Tuning a nanobody against a Haladaptatus DUF7344 protein

The starting design is a 118-residue nanobody that sits against a helical patch of its target, a DUF7344 domain-containing protein from Haladaptatus. Every structure and binding verdict here is computed, and none has been tested by experiment.

Target sequence: MSDDVLLGSGFGIKGEKYDDEAVENRLDTVFEMLADHQRRYVLRYLRETDDGIGSFDDLVKYIVAHDPESGNTERVVIRLYHTTLPKLEAAQFLTYDSGSGTVRYRSNPVVEELLDCVAYVE

Starting nanobody: QVQLVEYGGGSVQAGGYLRLSCVASGSFFSEYIFGWYRQAPGKERELVASINDDGIAYYADSVKGRFTISRDNAKNTVYLQMNSLKPEDTAVYYCAAFDQDDDDYDYWGQGTQVTVSS

Structure prediction before any mutation:
Amino acid sequence: MSDDVLLGSGFGIKGEKYDDEAVENRLDTVFEMLADHQRRYVLRYLRETDDGIGSFDDLVKYIVAHDPESGNTERVVIRLYHTTLPKLEAAQFLTYDSGSGTVRYRSNPVVEELLDCVAYVE
Amino acid sequence: QVQLVEYGGGSVQAGGYLRLSCVASGSFFSEYIFGWYRQAPGKERELVASINDDGIAYYADSVKGRFTISRDNAKNTVYLQMNSLKPEDTAVYYCAAFDQDDDDYDYWGQGTQVTVSS
């Protein structure tokens, strides 16, 4: 497992020692997060919004419309709320306020580069 | 494979309560997310509440504070406690199960009627 890549952190700094949240910045964590189709579509949507902000309801609409593997709306809502957003938030790719339904993207160049690469095969 | 059977539907007066149960058959109950959906005549089916394996619950705005979803993994059962019932809650209520790890399969019960009279 590589600790060389830290999302939102200085590259090459001693992040593993001082980063209680280190698992979210590791390269293995980035690949794990991007290995799921719904997580990729969430990040694509948010990356292209103004200021990196979106709503839960808009994410559902986007995923249903664009992810060929999404299934129906009912399935998208359940997975997004209980699995997709919690995992992305724990990895610090976004924050989610369930009270307001607001999702805020946390930009990271490594994630964005890898998303671009994956887009060519989708 | 999961089979779901709903129990506890019926007729009540407005302000009353009902408790729905969804009994699941299958060896992997603890790995599923469960949801309660409802469909009133002439309306689209809507999510009412859902609960994941950690017990974290989602509620539609229309039922927050009145409905409580819970699960009992030892009994392979999901519950919906419905308090302060309104005529607008009249619908067929369905239990559904979803695999967290993916796959294209969701599982649905046959539904149970809930009727709330004014």

Numbering runs sequentially along each chain and follows no antibody scheme. Residues belong to the nanobody unless marked as the target's.

Target H82 is surrounded by I33 of CDR1 and by S50 and N52 of CDR2, with S50 supplying a hydrogen bond. Target I78 lies against I33, framework L47 and F98 of CDR3. At the edges, Y37 meets target E74, Y58 rests on target Y81, and the D103 backbone hydrogen-bonds to target R75. Each mutant is built on, and compared with, the best design so far, called the baseline.

1. Q: N52 lies against target H82, and Y58 against target Y81. Is N52F/Y58A worth pursuing for binding? A: No, it is predicted to bind far worse, and the baseline stays. The mutant finds no reliable pose. Phenylalanine may crowd the histidine, or alanine may leave the target's tyrosine uncovered, but the paired swaps cannot be judged separately.

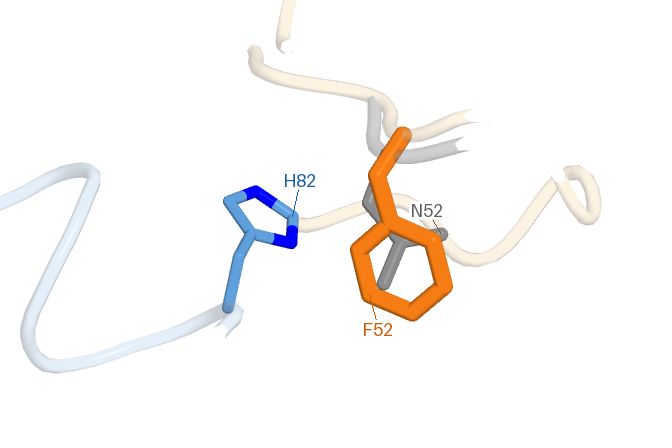
N52F beside target H82, with the mutant laid onto the earlier pose; old side chains are gray, new ones orange and target residues blue. Each close-up shows one of several predicted models, with close polar atoms joined by dashes; the description keeps to bonds found in a majority of the models.

2. Q: D101, in CDR3, has no lasting contact with the target. Should D101M go into the affinity-maturation round? A: It is optional; predicted binding seems unaffected, so the baseline keeps aspartate. Methionine finds no steady partner either, although D103 now leans on target R79. A hydrophobic side chain presumably offers little when it has nothing to bury itself against.

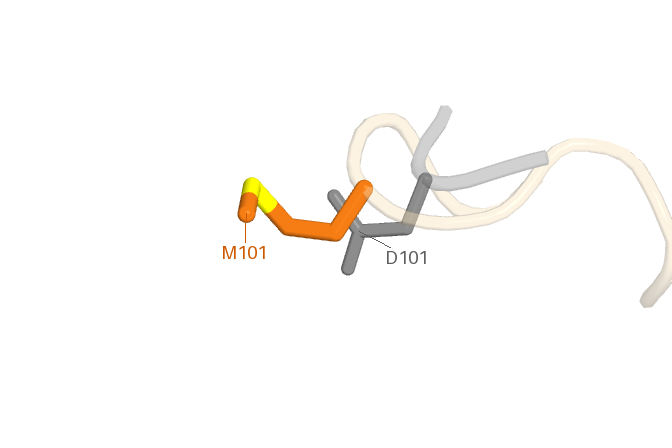
D101M, with no target residue close enough to be drawn.

3. Q: Neighboring D102 also lacks a steady partner. Does D102E make the binder stick better? A: No, predicted binding stays roughly where it was, and the swap is left behind. The longer acid grazes target R75, and L47 picks up target V77. The charges are complementary, but so glancing an encounter probably adds little.

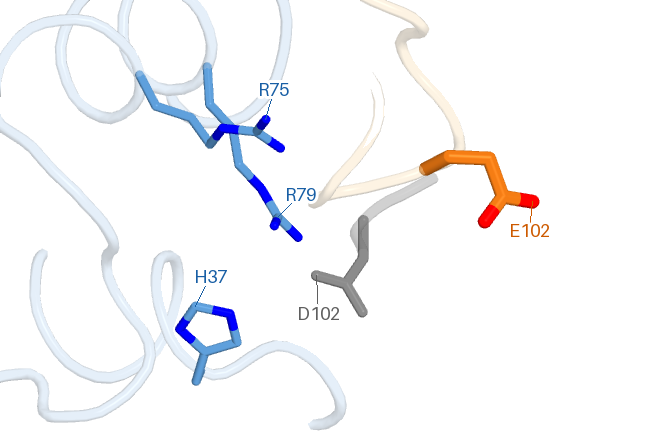
D102E with target H37, R75 and R79.

4. Q: Y58 rests on target Y81, while Y105 only brushes target R75. Is Y58S/Y105W worth pursuing? A: No, it is expected to bind worse and is dropped. No dependable pose emerges. Both mutants with a small residue at 58 have now faltered, suggesting that the ring matters, though the bulky tryptophan at 105 could also be responsible.

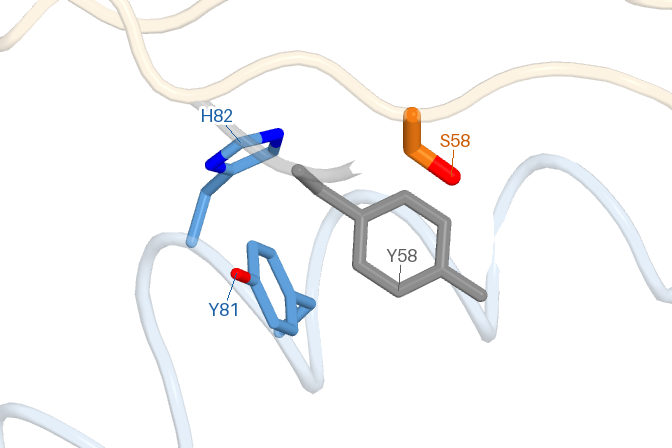
Y58S with target Y81 and H82.

5. Q: N52 contacts target H82, and F98 contacts target I78. Should N52S/F98H go into the maturation round? A: Yes; it seems to boost predicted binding and becomes the baseline. S52 and H98 keep the same partners, while the hydrogen bond from the D103 backbone to target R75 disappears. Slightly smaller side chains may fit more comfortably, but the contacts neither explain the gain nor show which swap earns it.

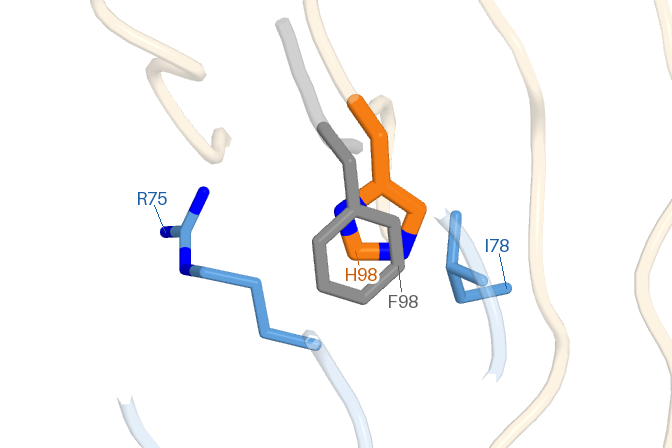
F98H with target R75 and I78.

6. Q: I33 touches both target I78 and H82, whereas D104 just skims target R75. Does I33N/D104Y help the binder hold on? A: No, it makes predicted binding much worse and is discarded. The model cannot place this mutant with confidence. Putting a polar amide against the target's isoleucine plausibly spoils a hydrophobic contact, although the tyrosine at 104 may share the blame.

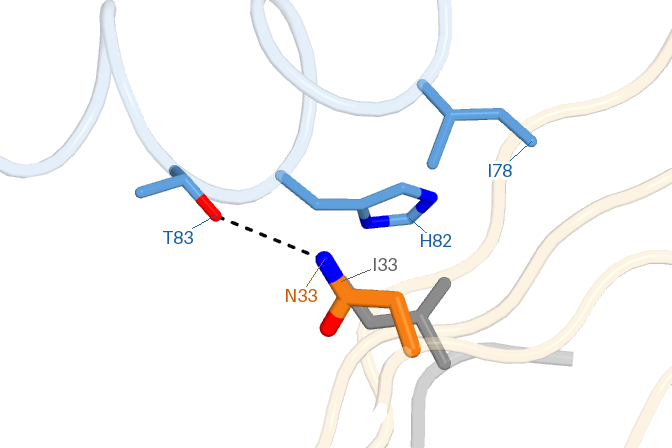
I33N with target I78, H82 and T83.

7. Q: I56, in CDR2, makes only faint contact with target Y81 and H82. Is I56A worth pursuing? A: Yes, it is predicted to bind better and joins the baseline. Alanine merely grazes target H82, but across the interface Q100 gains a hydrogen bond to target T83 and D103 a salt bridge to target R79. Trimming a bulky, underused side chain may let the nanobody settle so that CDR3 reaches further.

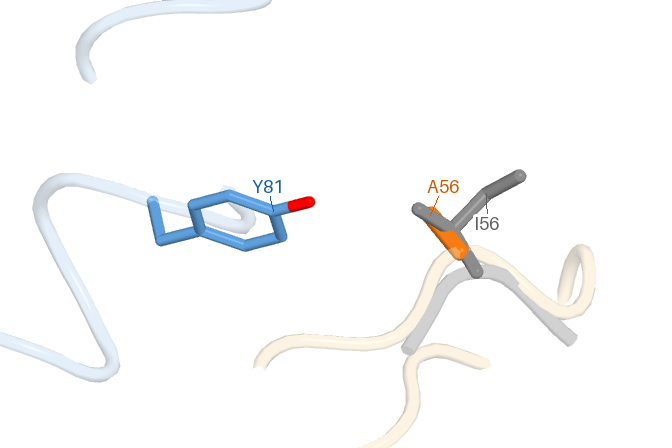
I56A with target Y81.

8. Q: S52 sits against target H82. Should S52P go into the maturation round? A: No; it seems to undermine predicted binding, so serine stays. Proline still touches the histidine, but the bond between Q100 and target T83 is lost. Proline restricts the backbone and lacks an amide hydrogen, so it may distort CDR2 even while preserving the local contact.

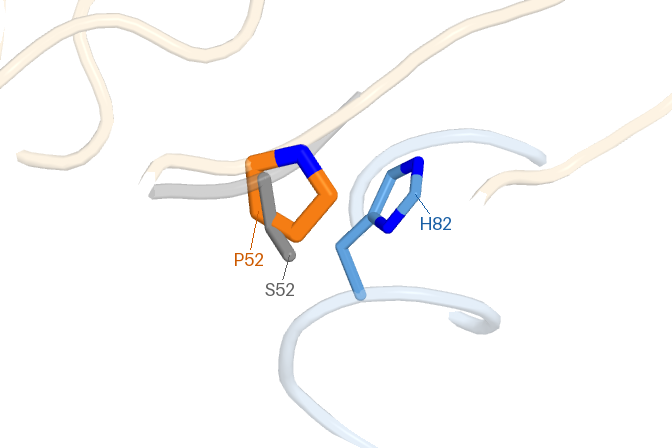
S52P with target H82.

9. Q: I51 scarcely reaches target H82. D103 forms a salt bridge with target R79 and, in this baseline, again has its backbone bond to target R75. Does I51V/D103L tighten the hold? A: No, computed binding is about the same, and neither swap is kept. V51 remains marginal, while L103 retains the backbone bond and lies along target R79. The L47 backbone gains a hydrogen bond to target E74, and Q100 loses its bond to target T83. The salt bridge appears replaceable, perhaps because arginine's long stem also accepts a hydrophobic neighbor.

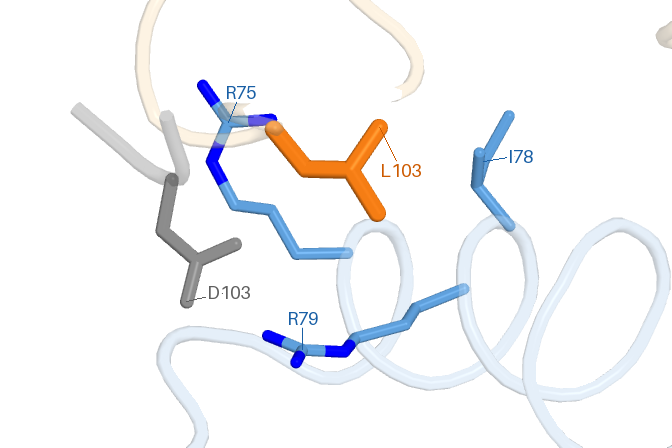
D103L with target R75, I78 and R79.

10. Q: D103 engages target R75 and R79, and D106 forms its own salt bridge with target R75. Is D103F/D106H worth pursuing? A: No, it is modelled as a weaker binder and is set aside. F103 presses on target I78 and R79 but gives up the backbone bond, and H106 has no steady partner. D104 takes over a salt bridge to target R75, while L47 loses target V77 and Q100 loses target T83. Removing two acids near the arginines may cost too much, or the ring may shift the loop.

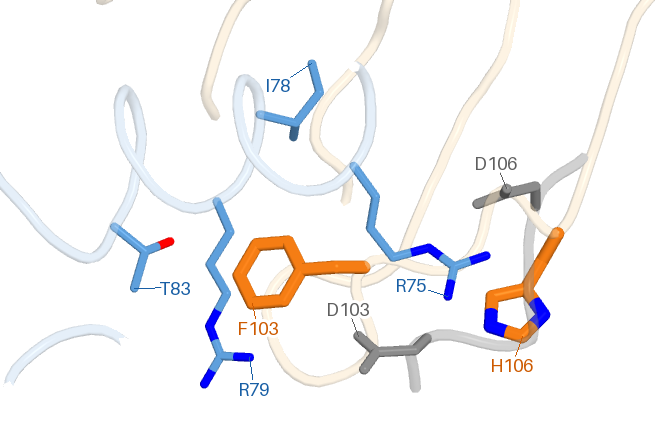
D103F/D106H with target R75, I78, R79 and T83, the old binder laid onto the new pose.

11. Q: Y58 by now covers target F56, V77 and Y81, and Q100 hydrogen-bonds to target T83. Should Y58W/Q100R go into the maturation round? A: Yes; predicted binding improves, and both swaps enter the baseline. W58 covers the same three residues, while R100 lies against target T83 and hydrogen-bonds to the backbone of target H82. A broader ring should suit that largely aromatic patch, and arginine has the length to reach a backbone carbonyl. Either or both could account for the gain.

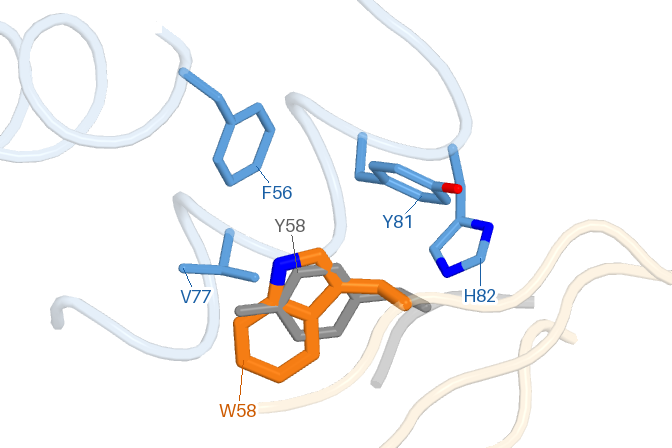
Y58W with target F56, V77, Y81 and H82.

12. Q: S50 both nestles against and hydrogen-bonds to target H82, which I51 hardly touches. Does S50N/I51M make the binder stick better? A: No, predicted binding falls sharply, and the baseline stands. N50 keeps a hydrogen bond but loses the close fit, and M51 stays peripheral. Asparagine may be too large for this spot, though methionine could also disturb CDR2.

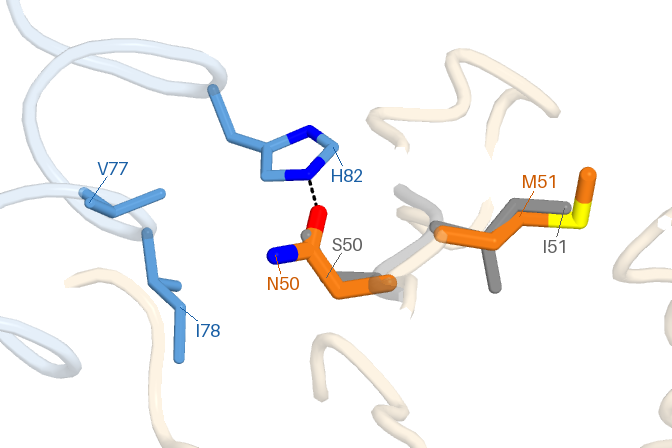
S50N/I51M with target V77, I78 and H82.

13. Q: W58 spans target F56, V77 and Y81, while D103 holds target R75 and R79. Is W58R/D103S worth pursuing? A: No, it is expected to bind far worse and is not kept. R58 reaches the same trio, but S103 retains only the backbone bond to target R75. L47 loses target V77, and easing a like-charge approach between D61 and target D57 does not rescue the design. Arginine probably substitutes poorly for a ring on this patch, and serine, unlike leucine, leaves target R79 unattended.

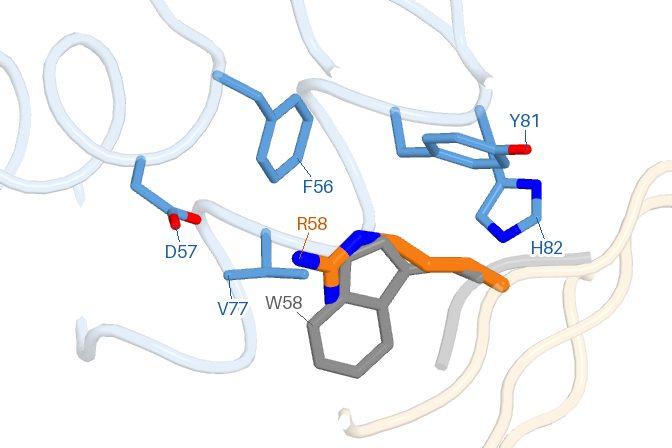
W58R with target F56, D57, V77, Y81 and H82.

14. Q: S50 offers target H82 a hydroxyl and a close fit. Should S50G go into the maturation round? A: No; it seems to undermine predicted binding severely, so serine remains. No trustworthy pose is found. With a single swap, the loss can be traced to this position. Glycine removes the hydrogen-bonding group and loosens the backbone, which likely unseats the histidine.

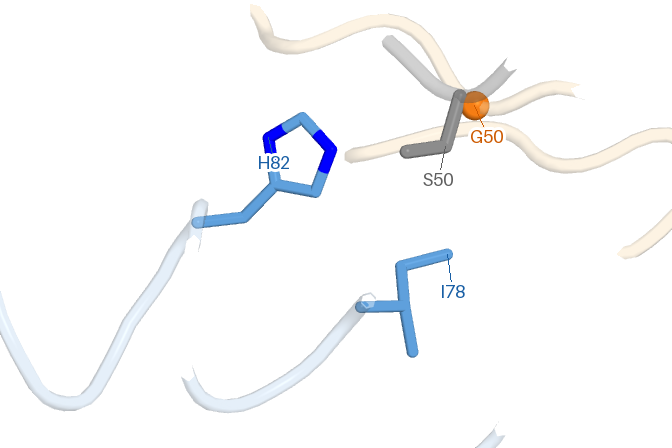
S50G with target I78 and H82.

15. Q: The A57 backbone hydrogen-bonds to target Y81, and R100 engages target H82 and T83. Does A57V/R100T strengthen binding? A: No, the prediction is much worse, and the baseline is unchanged. V57 preserves the backbone bond, but T100 has no lasting contact. Threonine is probably too short to reach where glutamine and arginine do, though a cost from valine cannot be excluded.

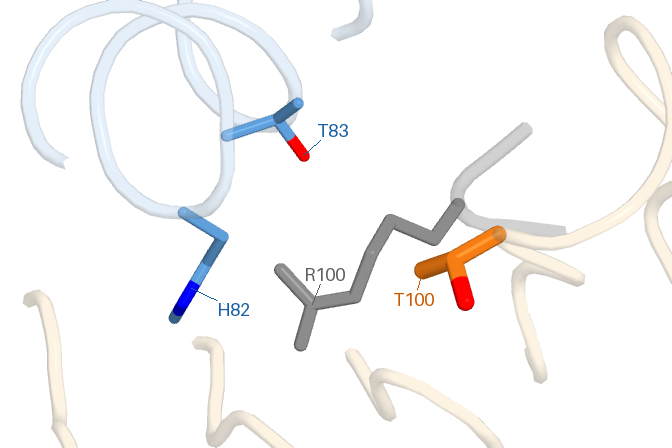
R100T with target H82 and T83.

16. Q: I33 lies against target I78 and H82, and S50 bonds to that same histidine. Is I33L/S50N worth pursuing? A: No, it is predicted to bind far worse and is dropped. The mutant has no convincing pose. Asparagine at 50 again accompanies a large loss, so leucine's different shape may or may not add to the damage.

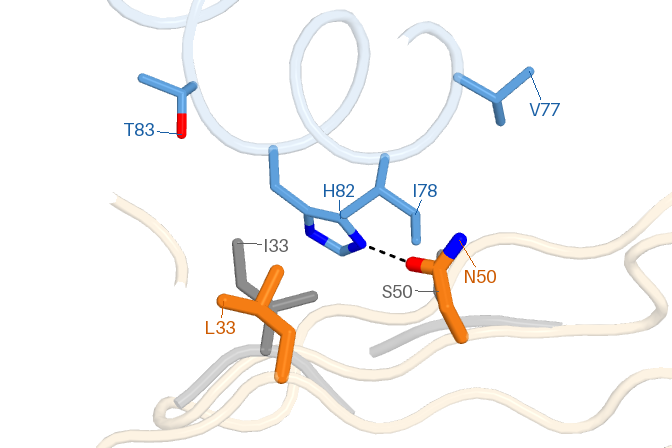
I33L/S50N with target V77, I78, H82 and T83.

The best design overall is the one from mutant 11, carrying N52S/I56A/Y58W/F98H/Q100R. It is predicted to bind far better than the start, with a confidently modelled interface.

Final nanobody: QVQLVEYGGGSVQAGGYLRLSCVASGSFFSEYIFGWYRQAPGKERELVASISDDGAAWYADSVKGRFTISRDNAKNTVYLQMNSLKPEDTAVYYCAAHDRDDDDYDYWGQGTQVTVSS

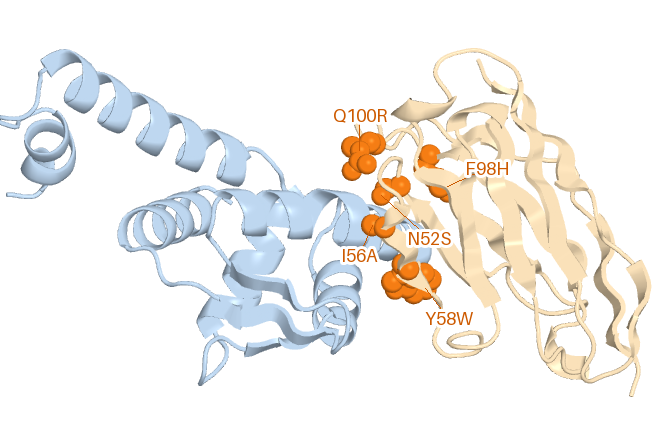
The whole final complex, with the target pale blue, the binder pale orange and side chains that differ from the start shown as orange spheres.

What does this target want from a binder? The predictions favor a close fit around target H82 and I78. Serine at 50 has the clearest support, offering a hydrogen bond with little bulk. Serine at 52, hydrophobic isoleucine at 33 and histidine at 98 complete this center, with L47 and Y37 extending the contact toward target E74.

On one flank, the predictions favor a large aromatic at 58 over target F56, V77 and Y81, beside a small residue at 56 and the backbone bond from 57. On the other, they favor a long hydrogen-bonding side chain at 100 that reaches target T83. Acids at 103 and 106 complement target R79 and R75, although leucine appears tolerated at 103. The swaps tried at 101 and 102 bring no predicted benefit.

The swaps most clearly to avoid are glycine at 50 and proline at 52, each of which lowers predicted binding on its own. Evidence from paired swaps is less certain, but it argues against asparagine at 33 or 50, phenylalanine at 52, a small or charged residue at 58, a short one at 100, and removing the acids at 103 and 106 together.